# Fitting a minibinder to a head-tail adaptor protein

A phenylalanine stands out on one strand of this bacterial head-tail adaptor protein, in a site it shares with a tryptophan, several arginines and a valine-rich tail. The binder is an 89-residue miniprotein. Nothing here has been tested at the bench: all structures and effects on binding are computed predictions.

Target sequence: MAGHVPSGMMRLVMTAQNPVATVDAFGQAQESWLSFANIPVHIETANTEEGIGDGGVEVRTDWRILAAFHPSVTTRSRLLLVDNGVTRTFFIRGCWDRDQKRRRLEINAVEVTV

Starting binder: SPELERLAKIIERKAEKRLGKDFDVKAKVKDGKIDLNVRAKKPSIRVAQVEAKIYEKDGKRYINIVVVYRDEDDEDDEYDFIKVTINLN

Backbone model:
Amino acid sequence: MAGHVPSGMMRLVMTAQNPVATVDAFGQAQESWLSFANIPVHIETANTEEGIGDGGVEVRTDWRILAAFHPSVTTRSRLLLVDNGVTRTFFIRGCWDRDQKRRRLEINAVEVTV
Amino acid sequence: SPELERLAKIIERKAEKRLGKDFDVKAKVKDGKIDLNVRAKKPSIRVAQVEAKIYEKDGKRYINIVVVYRDEDDEDDEYDFIKVTINLN
Repeated sequence: MAGHVPSGMMRLVMTAQNPVATVDAFGQAQESWLSFANIPVHIETANTEEGIGDGGVEVRTDWRILAAFHPSVTTRSRLLLVDNGVTRTFFIRGCWDRDQKRRRLEINAVEVTV
Repeated sequence: SPELERLAKIIERKAEKRLGKDFDVKAKVKDGKIDLNVRAKKPSIRVAQVEAKIYEKDGKRYINIVVVYRDEDDEDDEYDFIKVTINLN
């Protein structure tokens, strides 16, 4: 269990996005993404797993992210970080306002690299 | 480009074989690039992101494909992914 991180430790900013369902030309439901906030965060690495997949080693990183509270961030959201011109994408799997004070969110997210 | 069209057909065939249990895969050439369309066969599954990258290792060509999805009917209903690496030689 990670401890609380003071707000001064949140030195990164991530763009928060929520899905918007669209329908392509074939009538198939697709998700697109709408940005709604830029949120101060602190990133910790919770678990990095390496495994043998078909054709090589697969790397998955489950991240623990401490963020400023925002009411529209949910488990359907994703977070973007632009890092040296490269966009890193974090899909939220868990999201908690643990003390119910609407100050911080504890977020578990997965980043999958291609 | 006839080479890109041939490569797209190879990718589509092999990706469908690897992912076709749960996903339909189409590959076509668009604007000088290979464009993948991945559709879930089960209506409750939402595809959140598809990424693909062609790379070379030891003189051989591969494509990695990642599909990020969630299944609204699953009790957990959280994002998950499938990643496949396909030999293109």

Each round makes one or more swaps in the parent sequence, the best design so far, and is compared with it. Swaps carry forward only where stated.

## The strands facing the target's Gln28, Trp33 and Phe91

Problem 1. What happens when the binder takes A48V and R70N together?

Solution. The design ranks far worse. In the parent sequence, Ala48 forms a backbone hydrogen bond with target Trp33 and touches Phe91, while binder Arg70 lies against target Arg76 and bonds to the Thr75 backbone. The variant cannot be placed reliably on the target, and neither swap can be blamed alone.

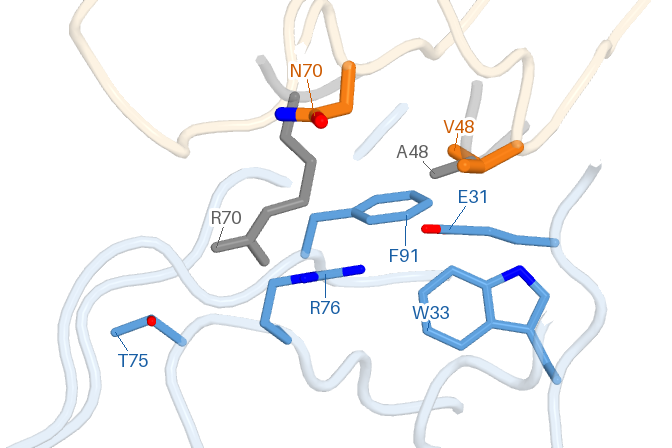
A48V and R70N near target Trp33, Arg76 and Phe91, with old side chains gray, new ones orange and target residues blue. These views use one predicted model apiece and draw its polar contacts as dashes; some don't hold up in repeat predictions, and the text doesn't count them.

Problem 2. How does R39N, on the binder's second strand, fare?

Solution. Predicted binding is essentially unchanged. Like arginine, asparagine rests against target Gln28, and it adds a hydrogen bond to Gln30.

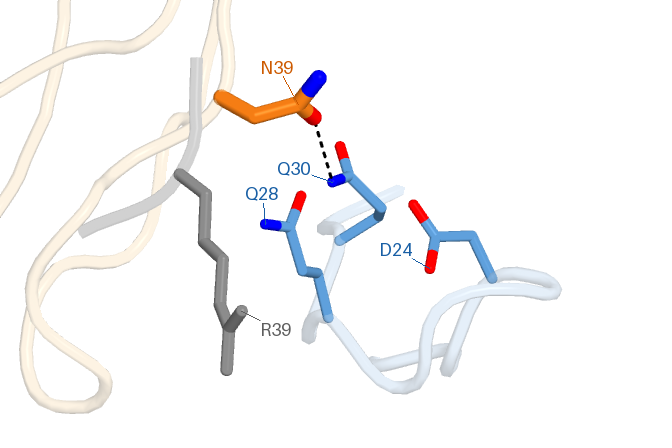
R39N beside target Asp24, Gln28 and Gln30.

Problem 3. What about the longer amide, R39Q?

Solution. It ranks about level with the parent sequence. Glutamine also keeps the contact with target Gln28 and bonds to Gln30. Both amides may simply trade hydrogen bonds with water for similar ones with the target.

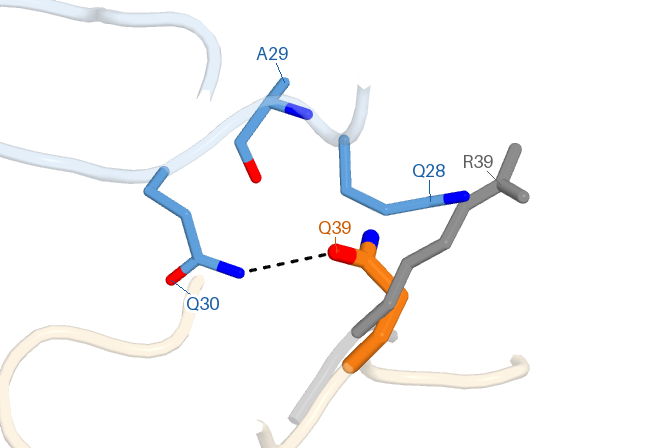
R39Q beside target Gln28, Ala29 and Gln30.

Problem 4. What follows from R46G with E72K?

Solution. The ranking barely moves. Binder Arg46 lies against target Glu31, and binder Glu72 forms a salt bridge with target Arg76. Neither replacement holds a lasting contact, which suggests these interactions contribute little here.

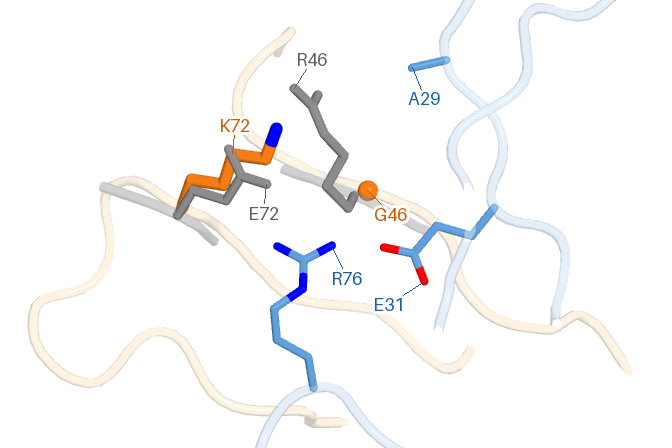
R46G and E72K with target Ala29, Glu31 and Arg76.

## The sheet over the target's Phe91 and tail

Problem 5. How do R18F, Q49A and A52V affect the design?

Solution. Predicted binding is sharply reduced. In the parent sequence, Arg18 pairs with target Asp54, Gln49 bonds to target Arg78 and touches Phe91, and Ala52 grazes target Val114. Losing the charge at 18 or the reach at 49 could matter, but the variant has no trustworthy modelled position to show which.

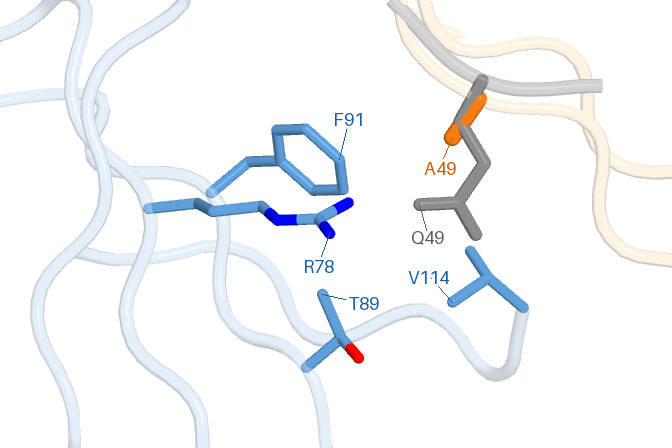
Q49A near target Arg78, Thr89 and Phe91.

Problem 6. Where does a design with N64D and F81K rank?

Solution. It falls far below the parent sequence. Before the swaps, binder Asn64 meets target Val114 and binder Phe81 meets target Arg60. The new binding arrangement is uncertain, though a carboxylate beside valine and a lysine near arginine are both plausible liabilities.

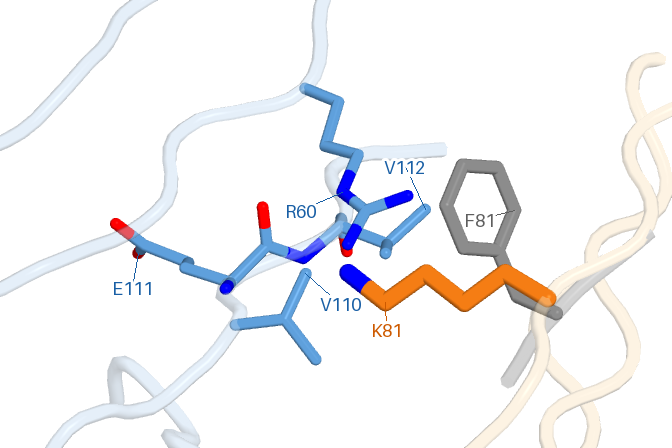
F81K, laid onto the earlier design's pose, near target Arg60, Val110 and Val112.

Problem 7. What do Q49R, V66L and E72I do together?

Solution. They make a much poorer predicted binder, with no dependable placement. Arginine replaces the glutamine bonded to target Arg78, possibly causing repulsion, and leucine may crowd target Val112 and Val114 where valine fits. Losing Glu72's salt bridge to target Arg76 seems a less likely cause, given round 4.

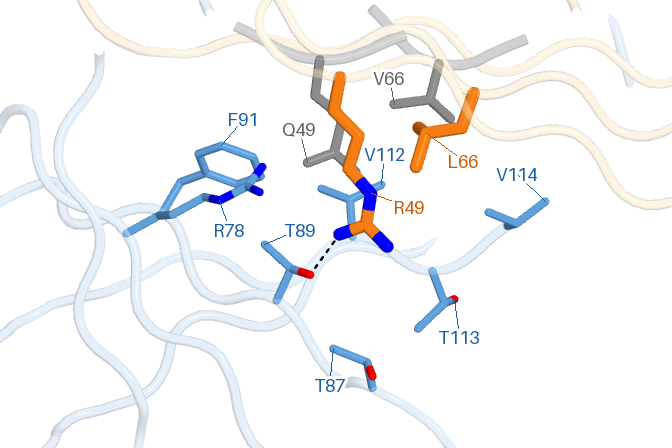
Q49R and V66L with target Arg78, Phe91, Val112 and Val114.

Problem 8. Does A52L alone change the ranking?

Solution. It stays about the same. Leucine, like alanine, only brushes target Val114, while binder Asp77 gains a salt bridge to target Arg76. This tolerance of bulk hints that A52V is not the main trouble in round 5.

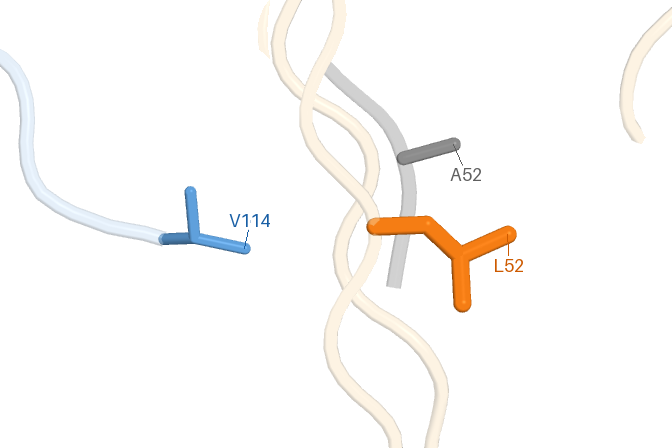
A52L near target Val114.

Problem 9. What is the effect of A48G with Q49M?

Solution. Predicted binding is improved, and both swaps enter the parent sequence. Binder Gly48 loses contact with target Phe91 but keeps the backbone bond to Trp33. Binder Met49 gives up the hydrogen bond to target Arg78 and spreads across Thr89, Phe91 and Val112. A flexible, nonpolar chain probably suits this patch, although the swaps are not tested separately. Elsewhere, binder Arg70 gains a salt bridge to target Glu31, and binder Tyr79 reaches target Trp33.

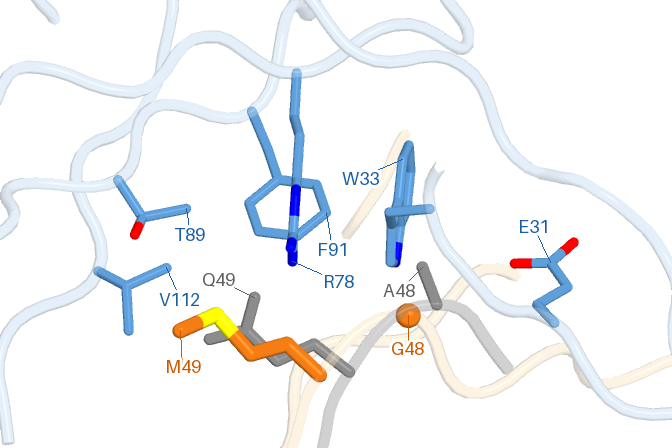
A48G and Q49M with target Trp33, Thr89, Phe91 and Val112.

## The binder's loop, last strand and surrounding contacts

Problem 10. How does the charge reversal E78K fare?

Solution. It ranks better and is carried forward. Glutamate lies against target Arg93 and forms a salt bridge with it, whereas lysine keeps only the packing. Binder Asp77 also settles against target Arg76, but the contacts do not readily explain the gain.

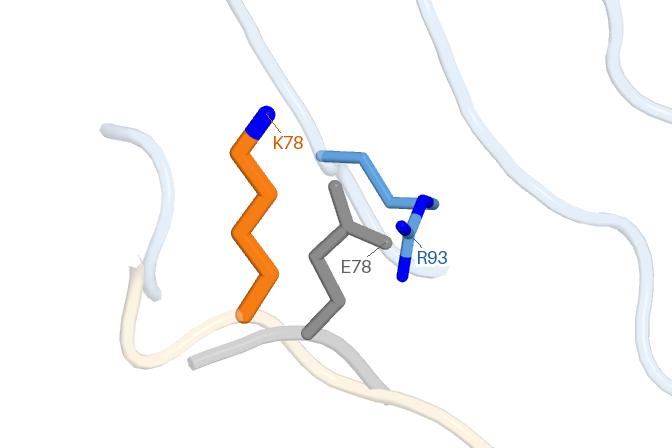
E78K beside target Arg93.

Problem 11. What comes of N37S with F81Y?

Solution. Predicted binding holds steady. Binder Ser37 loses asparagine's hydrogen bond to target Gln28, and the ring at 81 shifts from target Arg60 and Val110 to Val110 and Val112. The effects may be small or may cancel.

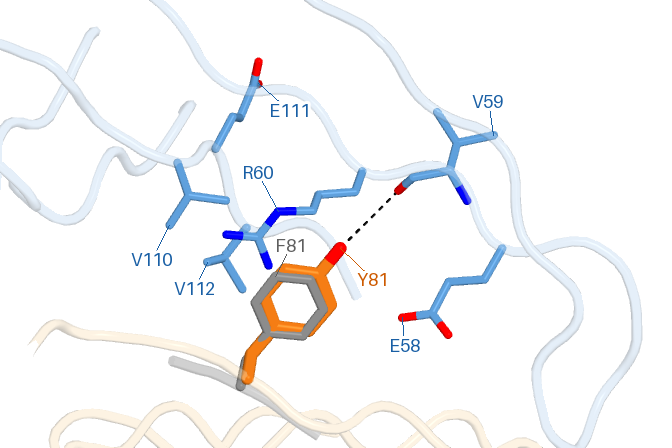
F81Y near target Arg60, Val110 and Val112.

Problem 12. How does T85S compare with the parent sequence?

Solution. The two rank about equally. Threonine has no persistent target contact at this stage, while serine touches target Gly55 and bonds to its backbone. Other contacts slip, including binder Asp80's salt bridge to target Arg60, perhaps offsetting the addition.

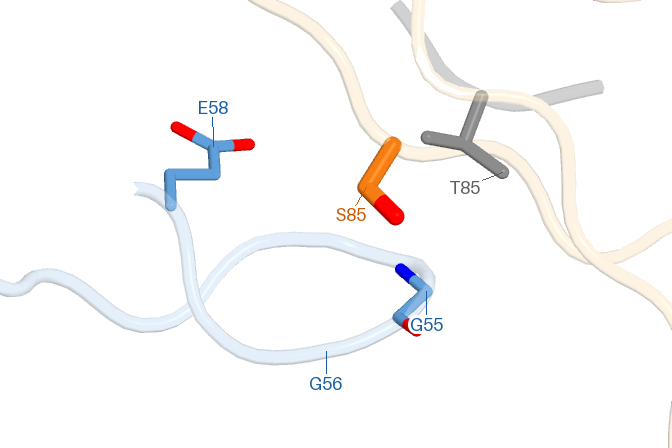
T85S near target Gly55, Gly56 and Glu58.

Problem 13. What happens with R18Y, G48M and Y79V?

Solution. The result is a far poorer predicted binder. Binder Tyr18 bonds to target Asp54, which arginine only grazes, and binder Met48 adds packing against target Glu31 and Trp33. Binder Val79 keeps the contact with target Phe91 and the backbone bond to Arg93, but loses tyrosine's contacts with Trp33 and Arg76 and its hydrogen bond to Glu31. The missing ring is a likely cause, though bulk at 48 could contribute.

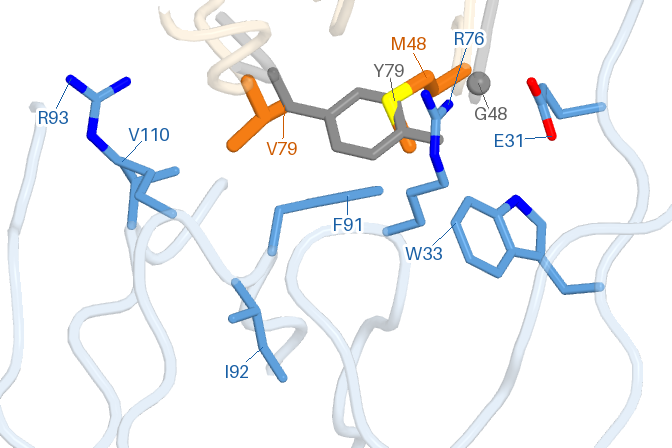
Y79V and G48M with target Glu31, Trp33, Arg76 and Phe91.

Problem 14. Where do N64M, K78I and Y79F leave the design?

Solution. It ranks worse. Binder Met64 still meets target Val114, and binder Ile78 touches target Thr75 as well as Arg93. Binder Phe79 preserves the ring's packing but lacks the hydroxyl that bonds to target Glu31. That loss may matter, as may binder Glu51 and Lys83 slipping off target Val114.

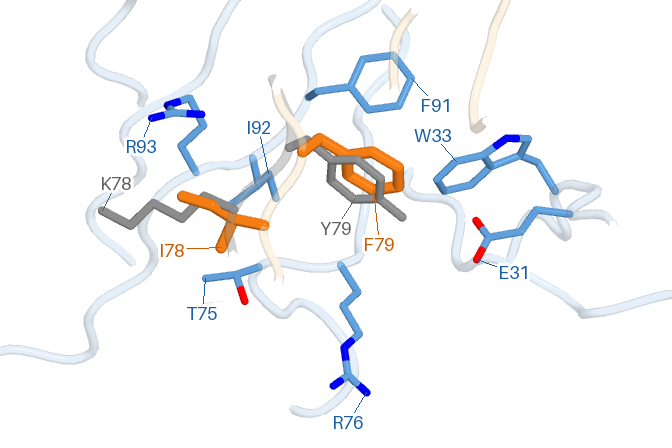
Y79F and K78I with target Glu31, Trp33, Thr75 and Arg93.

Problem 15. What do R70Y and F81Y produce?

Solution. Predicted binding is greatly reduced. Binder Tyr70 stays against target Arg76, but arginine's salt bridge to target Glu31 becomes a hydrogen bond. Binder Tyr81 keeps the contacts with target Arg60 and Val110. Since F81Y is tolerated in round 11, suspicion falls on the loss of Arg70.

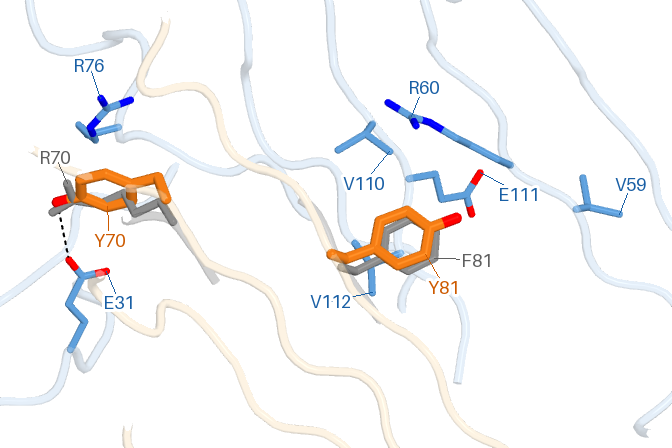
R70Y and F81Y with target Glu31, Arg60, Arg76 and Val110.

Problem 16. How does the combination K53M, F81Y and K83R perform?

Solution. It is a poorer predicted binder. Binder Met53 touches target Val114 as lysine does, while binder Tyr81 keeps target Arg60 but loses Val110. Binder Arg83 only skims the target, giving up lysine's bond to the Thr113 backbone and its packing against Val114. A looser hold on the tail may be responsible.

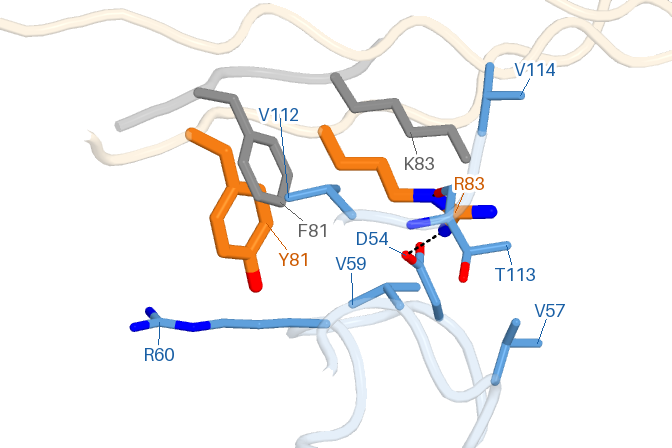
F81Y and K83R near target Arg60, Thr113 and Val114.

## The binder's third strand and loop

Problem 17. What results from V47L, E51M and D77N?

Solution. The design ranks better, and all three swaps are kept. Where valine hardly reaches the target, binder Leu47 lies against target Gln28 and Gln30 and pairs backbone to backbone with Ala29 and Glu31. Binder Ala40 and Ile45 add backbone bonds to target Gln28. Binder Met51 extends glutamate's contact with target Val114 to Val112 and Thr113. Binder Asn77 loses the salt bridge to target Arg76 but retains its packing and backbone bond. Strand pairing and nonpolar cover for the tail may both help, but no swap is isolated.

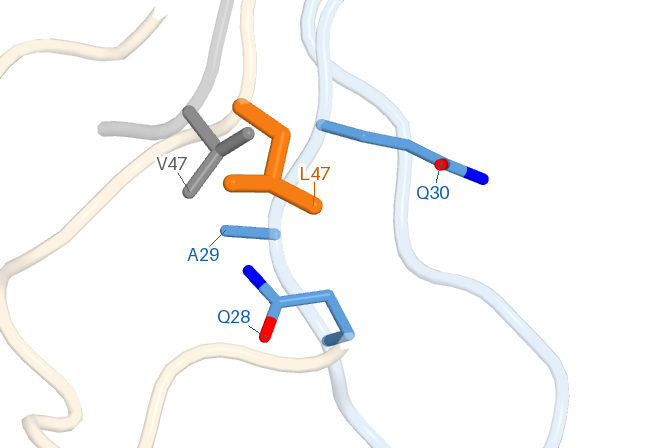
V47L beside target Gln28, Ala29 and Gln30.

## The whole interface

The best design comes from round 17 and ranks far better than the start. It carries V47L, A48G, Q49M, E51M, D77N and E78K, and its interface is predicted with confidence.

Final binder: SPELERLAKIIERKAEKRLGKDFDVKAKVKDGKIDLNVRAKKPSIRLGMVMAKIYEKDGKRYINIVVVYRDEDDEDNKYDFIKVTINLN

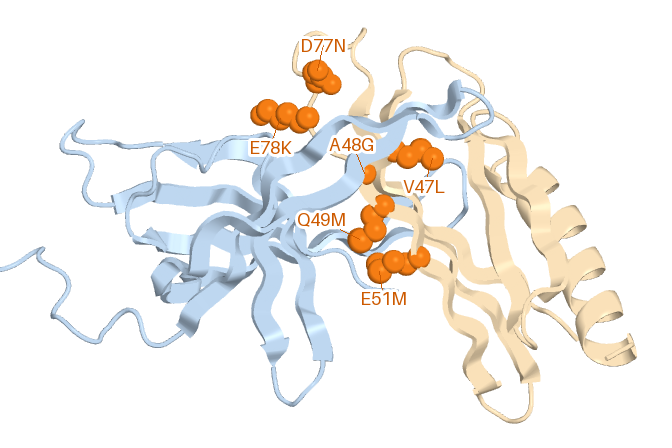
The final complex, with the target pale blue, the binder pale orange and side chains that differ from the start as orange spheres.

## What this target wants

The predictions favor nonpolar cover over the target's Phe91, Val112 and Val114, supplied by binder Met49, Met51, Val66 and Val68. Alongside it, they favor backbone bonding to the target's stretch from Gln28 to Trp33, with leucine at binder position 47 and glycine at 48. These preferences rest on grouped swaps.

Around that center, the best-ranked binder keeps Tyr79 against target Trp33, Arg76 and Phe91, with both its hydroxyl and binder Arg70 engaging target Glu31. It also keeps an aromatic ring at 81 and a lysine at 83 that reaches the tail's backbone. At 78, lysine is preferred to glutamate.

The predictions argue against combinations that remove binder Arg70 or Tyr79, enlarge position 48, put alanine or arginine at 49, or place charges at 64 and 81. Extra hydrogen bonds from binder positions 39 and 85 bring no clear predicted gain.